The target is a bacterial DUF1214 domain-containing protein.

Target sequence: MPDWDPVSQGKVRDALNALAPLRGDDKGAMFGTRAEVDPVAHLIGTAIGWGGNPDYAAVYKSFYPKDNDGKTVHKLTVKDVPVDGFWSVSVYNAKGFFEKNDLNAYSLNNLTARPNSDGSFTVQFGGCREGTPNCLPIVEGWNYTVRLYRPRKEILDGGWKLPEAQRGN

Starting minibinder sequence: SEDEELAMANGIRELLLPVGAKLFFDPNSGLNEEEKKQTIENIDIVLEFLKKVFPPNYKAASEEISIMKKLSQ

Predicted starting complex, target first:
Amino acid sequence: MPDWDPVSQGKVRDALNALAPLRGDDKGAMFGTRAEVDPVAHLIGTAIGWGGNPDYAAVYKSFYPKDNDGKTVHKLTVKDVPVDGFWSVSVYNAKGFFEKNDLNAYSLNNLTARPNSDGSFTVQFGGCREGTPNCLPIVEGWNYTVRLYRPRKEILDGGWKLPEAQRGN
Amino acid sequence: SEDEELAMANGIRELLLPVGAKLFFDPNSGLNEEEKKQTIENIDIVLEFLKKVFPPNYKAASEEISIMKKLSQ
């Protein structure tokens, strides 16, 4: 822990305590286990967590690739993701934390990533060479989460399915 | 321990992102203007903490919060 004076530590603690209840209203819809979010808990969370408002601020999905040995490159290509906000992709180690890397690359989103010529995006997991676009380094046991901000109804009802990362070259 | 510090840093980011999304993207958040102002101030206090102690988590959280602010205008 950094060496902060008691007043500064108290300010951070008070801020965290003030913010925590705001997250608690989004039960089950925005957090998952190592598997995908339970659809029943998701529907219940929609009815309860937002006071009857059907519009979610965010939905996320977590994935644990079968070949997550930290050496096998994966690629995820998405196009026309049905969000009114934006989407992001974050990579974690086996413990669920960011793993430090020399590229200082832990997440990306559709506003900062480089699109393909057809407007789609390809995210590369591992094999990050200098100049490799949209590349996030990986380690053994890696997993990733896609966050979908202002999701349209087809994300919420399952009419649109987020593709999973596939083994690549 | 280091694992406890990393778990805290991850937990803070997992708090900031959904709170930010509610604040900036949910027009029916239930927050009045003073509560929104206070929430922004509290987010900034926590982000400053992350910046000093967990720069990777700060970078990731602050970038998404900044985009939320931009798109909500």

All structures and binding changes described here are computed predictions, not laboratory measurements.

## Trial 1: Pro56, Glu64, Ile67

The binder's third helix receives Pro56 to Glu, Glu64 to Ser and Ile67 to Leu. On the target, Pro56 touches Tyr106, Ile67 meets Phe86 and Leu111, and Glu64 lies against Phe86 while hydrogen-bonding to Ser88 and Tyr149.

If these replacements are made, binding is predicted to be far poorer. No reliable bound arrangement emerges. Serine may be too short to preserve the hydrogen bonds, but any of the replacements could contribute. The starting design remains the current lead.

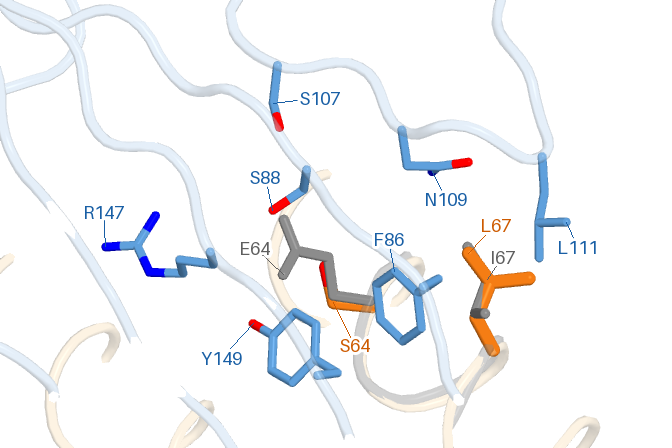
Glu64 to Ser and Ile67 to Leu near target Phe86, Ser88 and Tyr149, with old side chains gray, new ones orange and target residues blue. Each close-up shows one of several predicted models, with close polar atoms joined by dashes; the text counts only contacts that most of the models share.

## Trial 2: Asp3, Lys52

The replacements are Asp3 to Gly and Lys52 to Ala. Asp3 forms a salt bridge with target Lys95, and Lys52 rests against target Trp4.

This variant is predicted to bind more weakly than the current lead. Alanine still reaches Trp4, whereas glycine makes no lasting contact, so the missing salt bridge or a looser helix may be responsible.

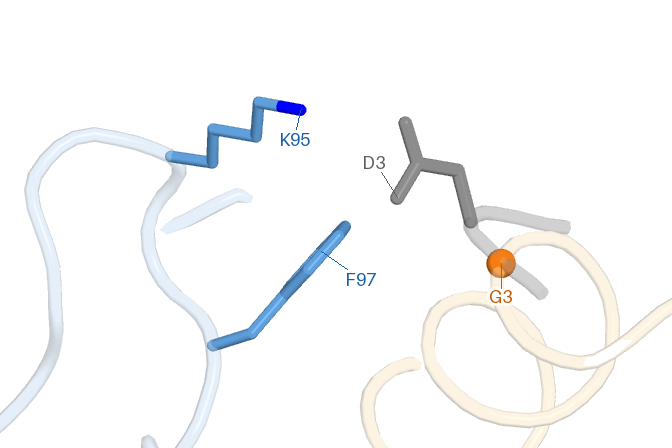
Asp3 to Gly beside target Lys95 and Phe97.

## Trial 3: Val19, Leu71

Val19 to Phe accompanies Leu71 to Met. Val19 sits against target Leu19, Leu22 and Arg23, and Leu71 against target Gly85 and Phe86.

In this binder, the pair is predicted to reduce binding. Methionine keeps the same partners, but the binder shifts and phenylalanine meets target Leu43, Thr46, Ala47 and Trp50. The ring may be too bulky for valine's site.

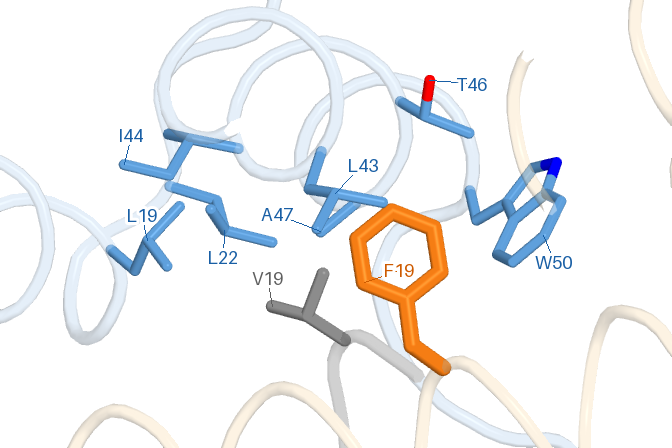
Val19 to Phe with target Leu19, Leu22, Leu43 and Trp50.

## Trial 4: Leu15, Ala21, Asn57

This trial combines Leu15 to Phe, Ala21 to Lys and Asn57 to Pro. On the target, Leu15 touches Leu19 and Arg23, Ala21 touches Ala57 and Tyr149, and Asn57 touches Phe98.

The variant's predicted affinity falls sharply. The binder cannot be placed with confidence, so no contacts explain the result. Crowding by larger side chains and helix disruption by proline are both plausible.

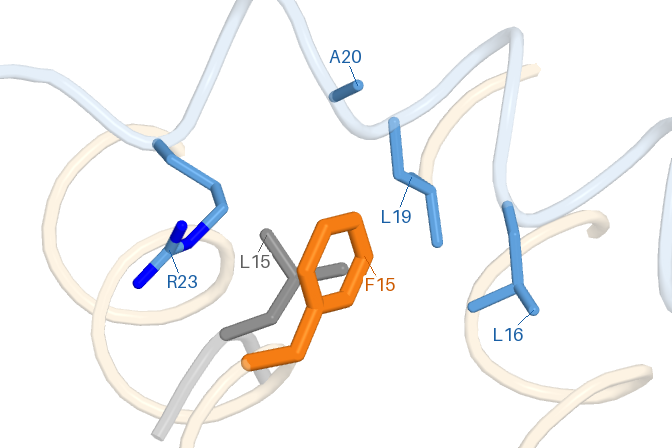
Leu15 to Phe near target Leu19 and Arg23.

## Trial 5: Leu6, Glu14

The first helix receives Leu6 to Arg and Glu14 to Pro. Leu6 leans on target Phe97, and Glu14 forms a salt bridge with target Arg147.

If both are made, binding is expected to be poorer. Arginine retains the Phe97 contact, but proline only grazes target Arg23. The lost salt bridge probably matters, as may proline's inability to donate a helical hydrogen bond.

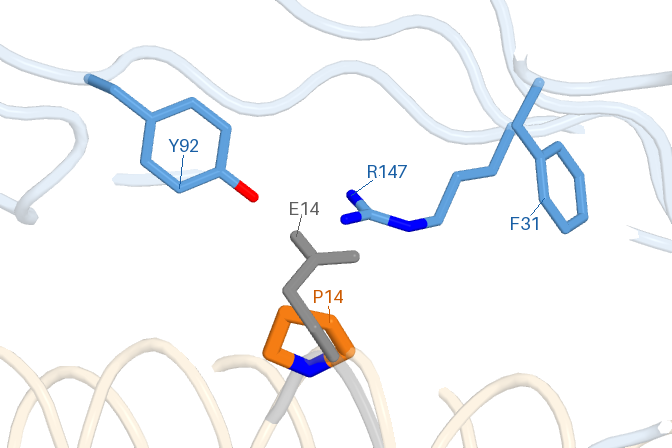
Glu14 to Pro with target Tyr92 and Arg147.

## Trial 6: Glu64, Leu71

Glu64 to Met is paired with Leu71 to Met. Both original residues touch target Phe86, and Glu64 hydrogen-bonds to target Ser88 and Tyr149.

The variant is expected to show weaker binding than the current lead. Both methionines reach Phe86, but Glu64's hydrogen bonds disappear, as do those from binder Arg13 to target Ser90 and Tyr92. Nonpolar contact alone seems insufficient here.

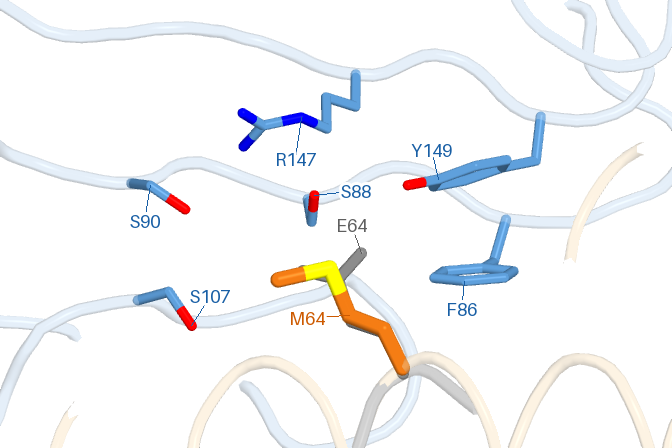
Glu64 to Met near target Phe86, Ser88 and Tyr149.

## Trial 7: Arg13, Val53

The replacements are Arg13 to Gln and Val53 to Gly. Arg13 hydrogen-bonds to target Ser90 and Tyr92, touches target Phe98 and lies near target Arg147. Val53 touches target Pro2.

In this binder, the pair is predicted to boost binding, and the variant becomes the current lead. Glutamine keeps only the Phe98 contact, and glycine has no stable partner. Elsewhere, binder Ile12 gains contact with target Leu16, and binder Asn28 with target Asp55. Relieving repulsion from Arg147 may outweigh the lost hydrogen bonds, although neither replacement is tested alone.

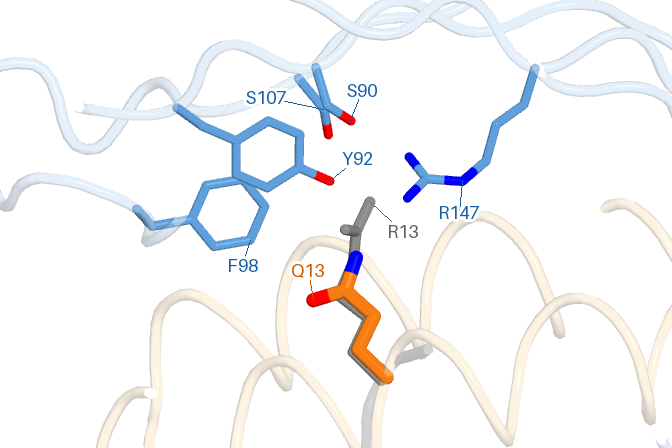
Arg13 to Gln among target Ser90, Tyr92, Phe98 and Arg147.

## Trial 8: Leu31, Glu64

Leu31 to Arg joins Glu64 to Arg. Leu31, in a loop, brushes target Leu22, while Glu64 hydrogen-bonds to target Ser88 and Tyr149.

Computed affinity decreases greatly. Binder Arg31 stays peripheral. Binder Arg64 hydrogen-bonds to target Ser88 and Ser90 but brings positive charge close to target Arg147, again suggesting that hydrogen bonds do not offset repulsion here.

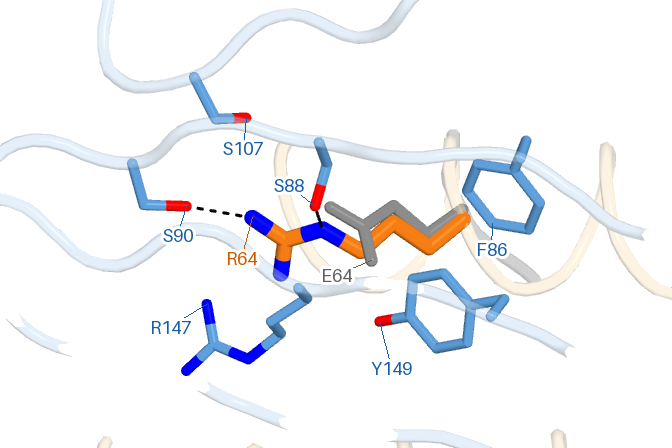
Glu64 to Arg near target Ser88, Ser90 and Arg147.

## Trial 9: Ala21, Glu63

This trial makes Ala21 to Leu and Glu63 to Phe. Ala21 sits against target Ala57 and Tyr149, and Glu63 skims target Asn109 and Thr112.

If these are made, binding is predicted to be much poorer. Leucine keeps alanine's partners, the new phenylalanine finds no lasting contact, and binder Phe25 loses target Phe86. The larger leucine may wedge the first helix outward.

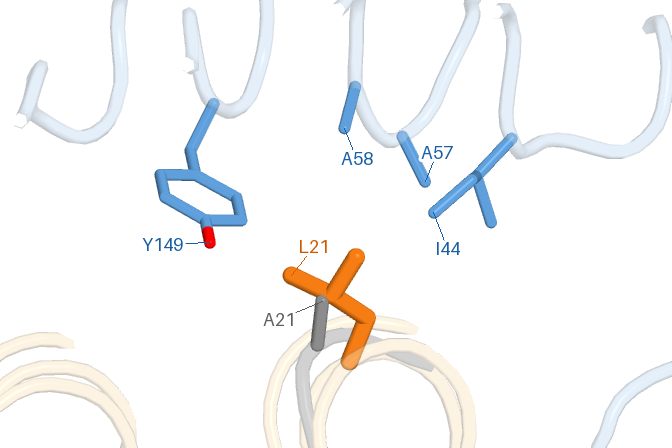
Ala21 to Leu beside target Ala57 and Tyr149.

## Trial 10: Leu31, Ala60

Leu31 to Phe comes with Ala60 to Val. Leu31 only just reaches target Leu22, and Ala60 touches target Phe98.

The variant is expected to bind on par with the current lead, which is retained. Phenylalanine settles against Leu22, and valine adds target Ser107, but binder Val19 loses target Leu19. Gains and losses may cancel.

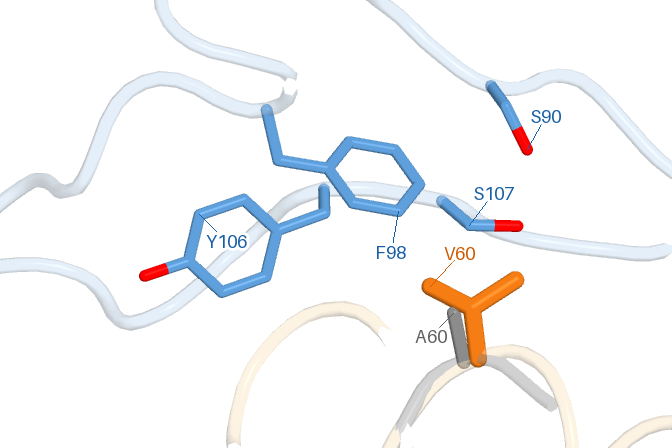
Ala60 to Val with target Phe98 and Ser107.

## Trial 11: Gln13, Phe49

The replacements are Gln13 to Glu and Phe49 to Lys. Gln13 touches target Phe98, while Phe49, in the second helix, meets target Trp4 and Val12.

In this binder, they leave predicted binding about the same and are not kept. Glutamate retains Phe98, and lysine has no steady partner. The binder shifts, bringing its Leu15 against target Leu43 and Ile44, which may compensate for the lost aromatic contacts.

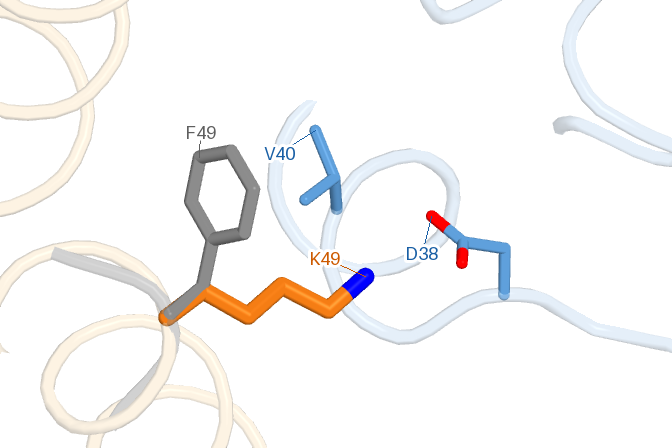
Phe49 to Lys with target Asp38 and Val40, the old binder overlaid on the new pose.

## Trial 12: Val19, Phe49

Val19 to Ile accompanies Phe49 to Tyr. Val19 contacts target Leu19, Leu22 and Arg23, and Phe49 contacts target Trp4 and Val12.

Modelled affinity is maintained, and the current lead stands. Both new residues keep those partners, with tyrosine adding target Met1 and Pro2. These conservative replacements seem to preserve the fit without improving it.

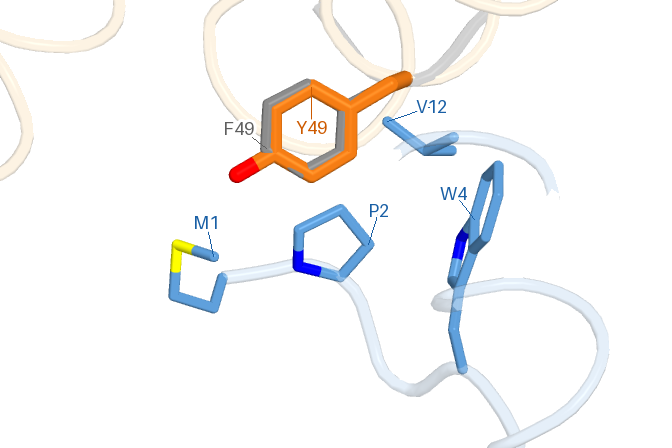
Phe49 to Tyr among target Met1, Pro2, Trp4 and Val12.

## Trial 13: Phe25, Lys52, Glu64

This trial combines Phe25 to His, Lys52 to Pro and Glu64 to Met. On the target, Phe25 lies against Phe86, Tyr149 and Arg150, Lys52 touches Trp4, and Glu64 hydrogen-bonds to Ser88 and Tyr149.

If all three are made, binding is expected to be far poorer. No dependable complex is predicted. A more polar ring, a proline within a helix and the loss of glutamate's hydrogen bonds could each contribute.

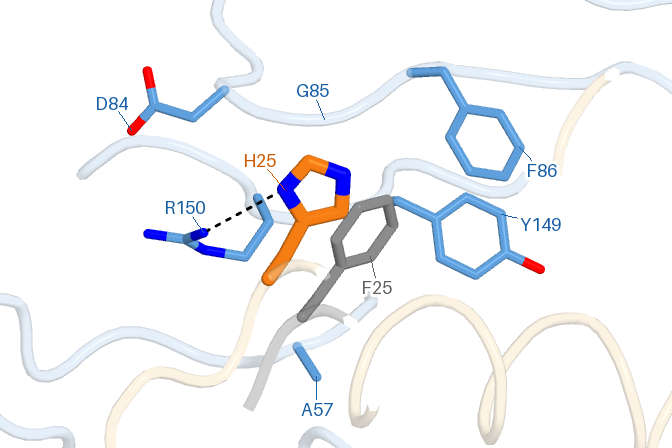
Phe25 to His near target Phe86, Tyr149 and Arg150.

## Trial 14: Pro27, Ser29, Met68

Pro27 to Asp and Ser29 to Asp alter a loop, and Met68 to Leu the third helix. Pro27 grazes target Asp55, Ser29 has no regular partner, and Met68 touches target Phe86 and Tyr149.

The variant is predicted to bind far more weakly than the current lead. Leucine keeps methionine's partners and neither aspartate engages, while binder Val19, Ala21 and Phe25 lose contacts. Branched leucine may disturb the fit, or the acidic loop may be repelled by target Asp55.

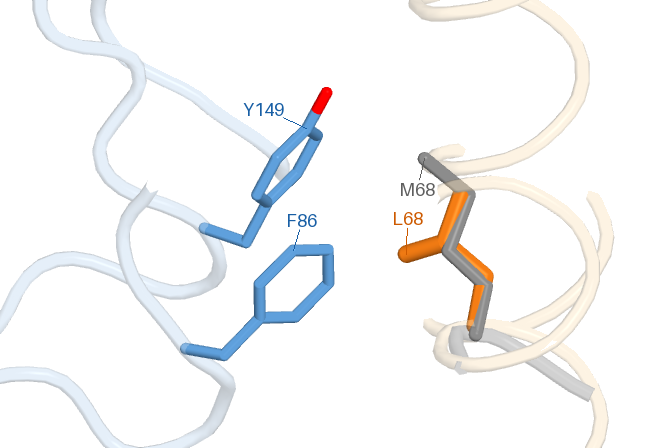
Met68 to Leu beside target Phe86 and Tyr149.

## Trial 15: Gln13, Asn28

Gln13 to Phe is paired with Asn28 to Leu. Gln13 touches target Phe98, and Asn28, in a loop, hydrogen-bonds to target Asp55.

In this binder, the pair is not expected to alter binding appreciably, and the current lead stays. Phenylalanine contacts target Tyr92, Phe98 and Arg147, while leucine merely brushes target Asn53. The ring's broader contact may balance the lost hydrogen bond.

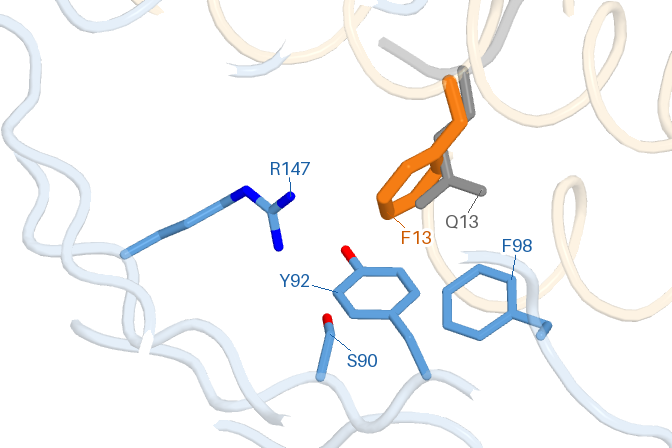
Gln13 to Phe among target Tyr92, Phe98 and Arg147.

## Trial 16: Asn10, Pro18, Ala60

The replacements are Asn10 to Thr, Pro18 to Ala and Ala60 to Val. On the target, Asn10 skims Arg34, Tyr92, Gly96 and Phe97, Pro18 meets Arg23 and Tyr60, and Ala60 touches Phe98.

Predicted affinity increases, making this the current lead. Threonine stays marginal, alanine keeps Arg23, and valine adds target Ser107. Binder Gln13 and Glu14 gain hydrogen bonds to target Tyr92. Removing proline may help the first helix settle. Ala60 to Val brought no net gain alongside Leu31 to Phe, but individual contributions remain unresolved.

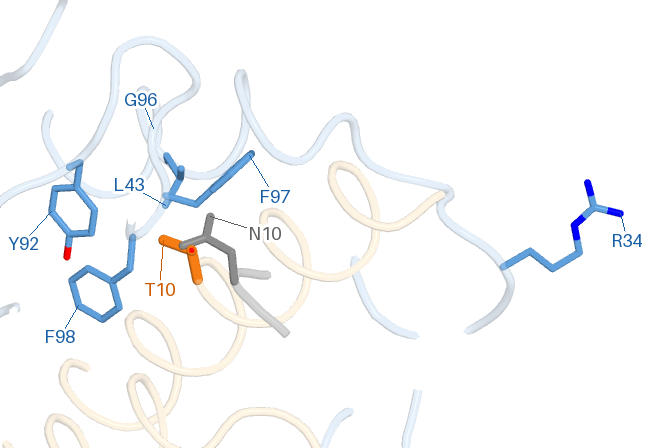
Asn10 to Thr near target Tyr92, Gly96 and Phe97.

## What the predictions favor

The best design carries Asn10 to Thr, Arg13 to Gln, Pro18 to Ala, Val53 to Gly and Ala60 to Val, and is predicted to bind far better than the start.

Final sequence: SEDEELAMATGIQELLLAVGAKLFFDPNSGLNEEEKKQTIENIDIVLEFLKKGFPPNYKVASEEISIMKKLSQ

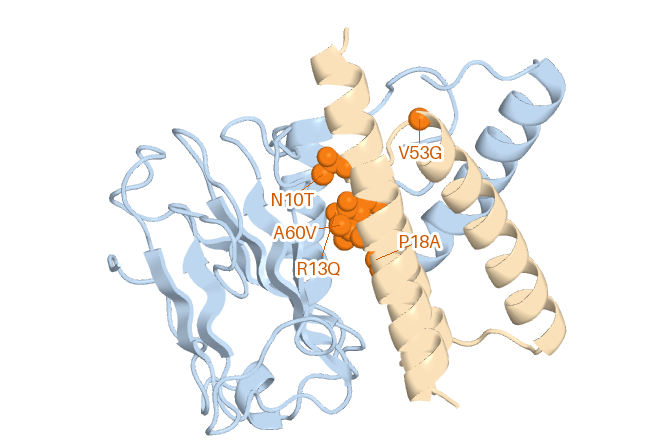
The final complex, with the target pale blue, the binder pale orange and the replaced side chains as orange spheres.

Since replacements always come in groups, preferences at single positions are inferences. The predictions favor glutamate at binder positions 14 and 64, both forming salt bridges with target Arg147 in the final complex, with Glu64 also hydrogen-bonding to target Ser88 and Tyr149. They favor keeping binder Asp3 opposite target Lys95. Binder position 13 appears to accept glutamine, glutamate or phenylalanine.

The binder's nonpolar contacts are best served by Leu15, valine or isoleucine at 19, a small Ala21, and Phe25 and Met68 against target Phe86 and Tyr149. Binder position 49 is more tolerant. The predictions argue against positive charge near target Arg147, bulky side chains at binder positions 19 and 21, and new prolines within the helices.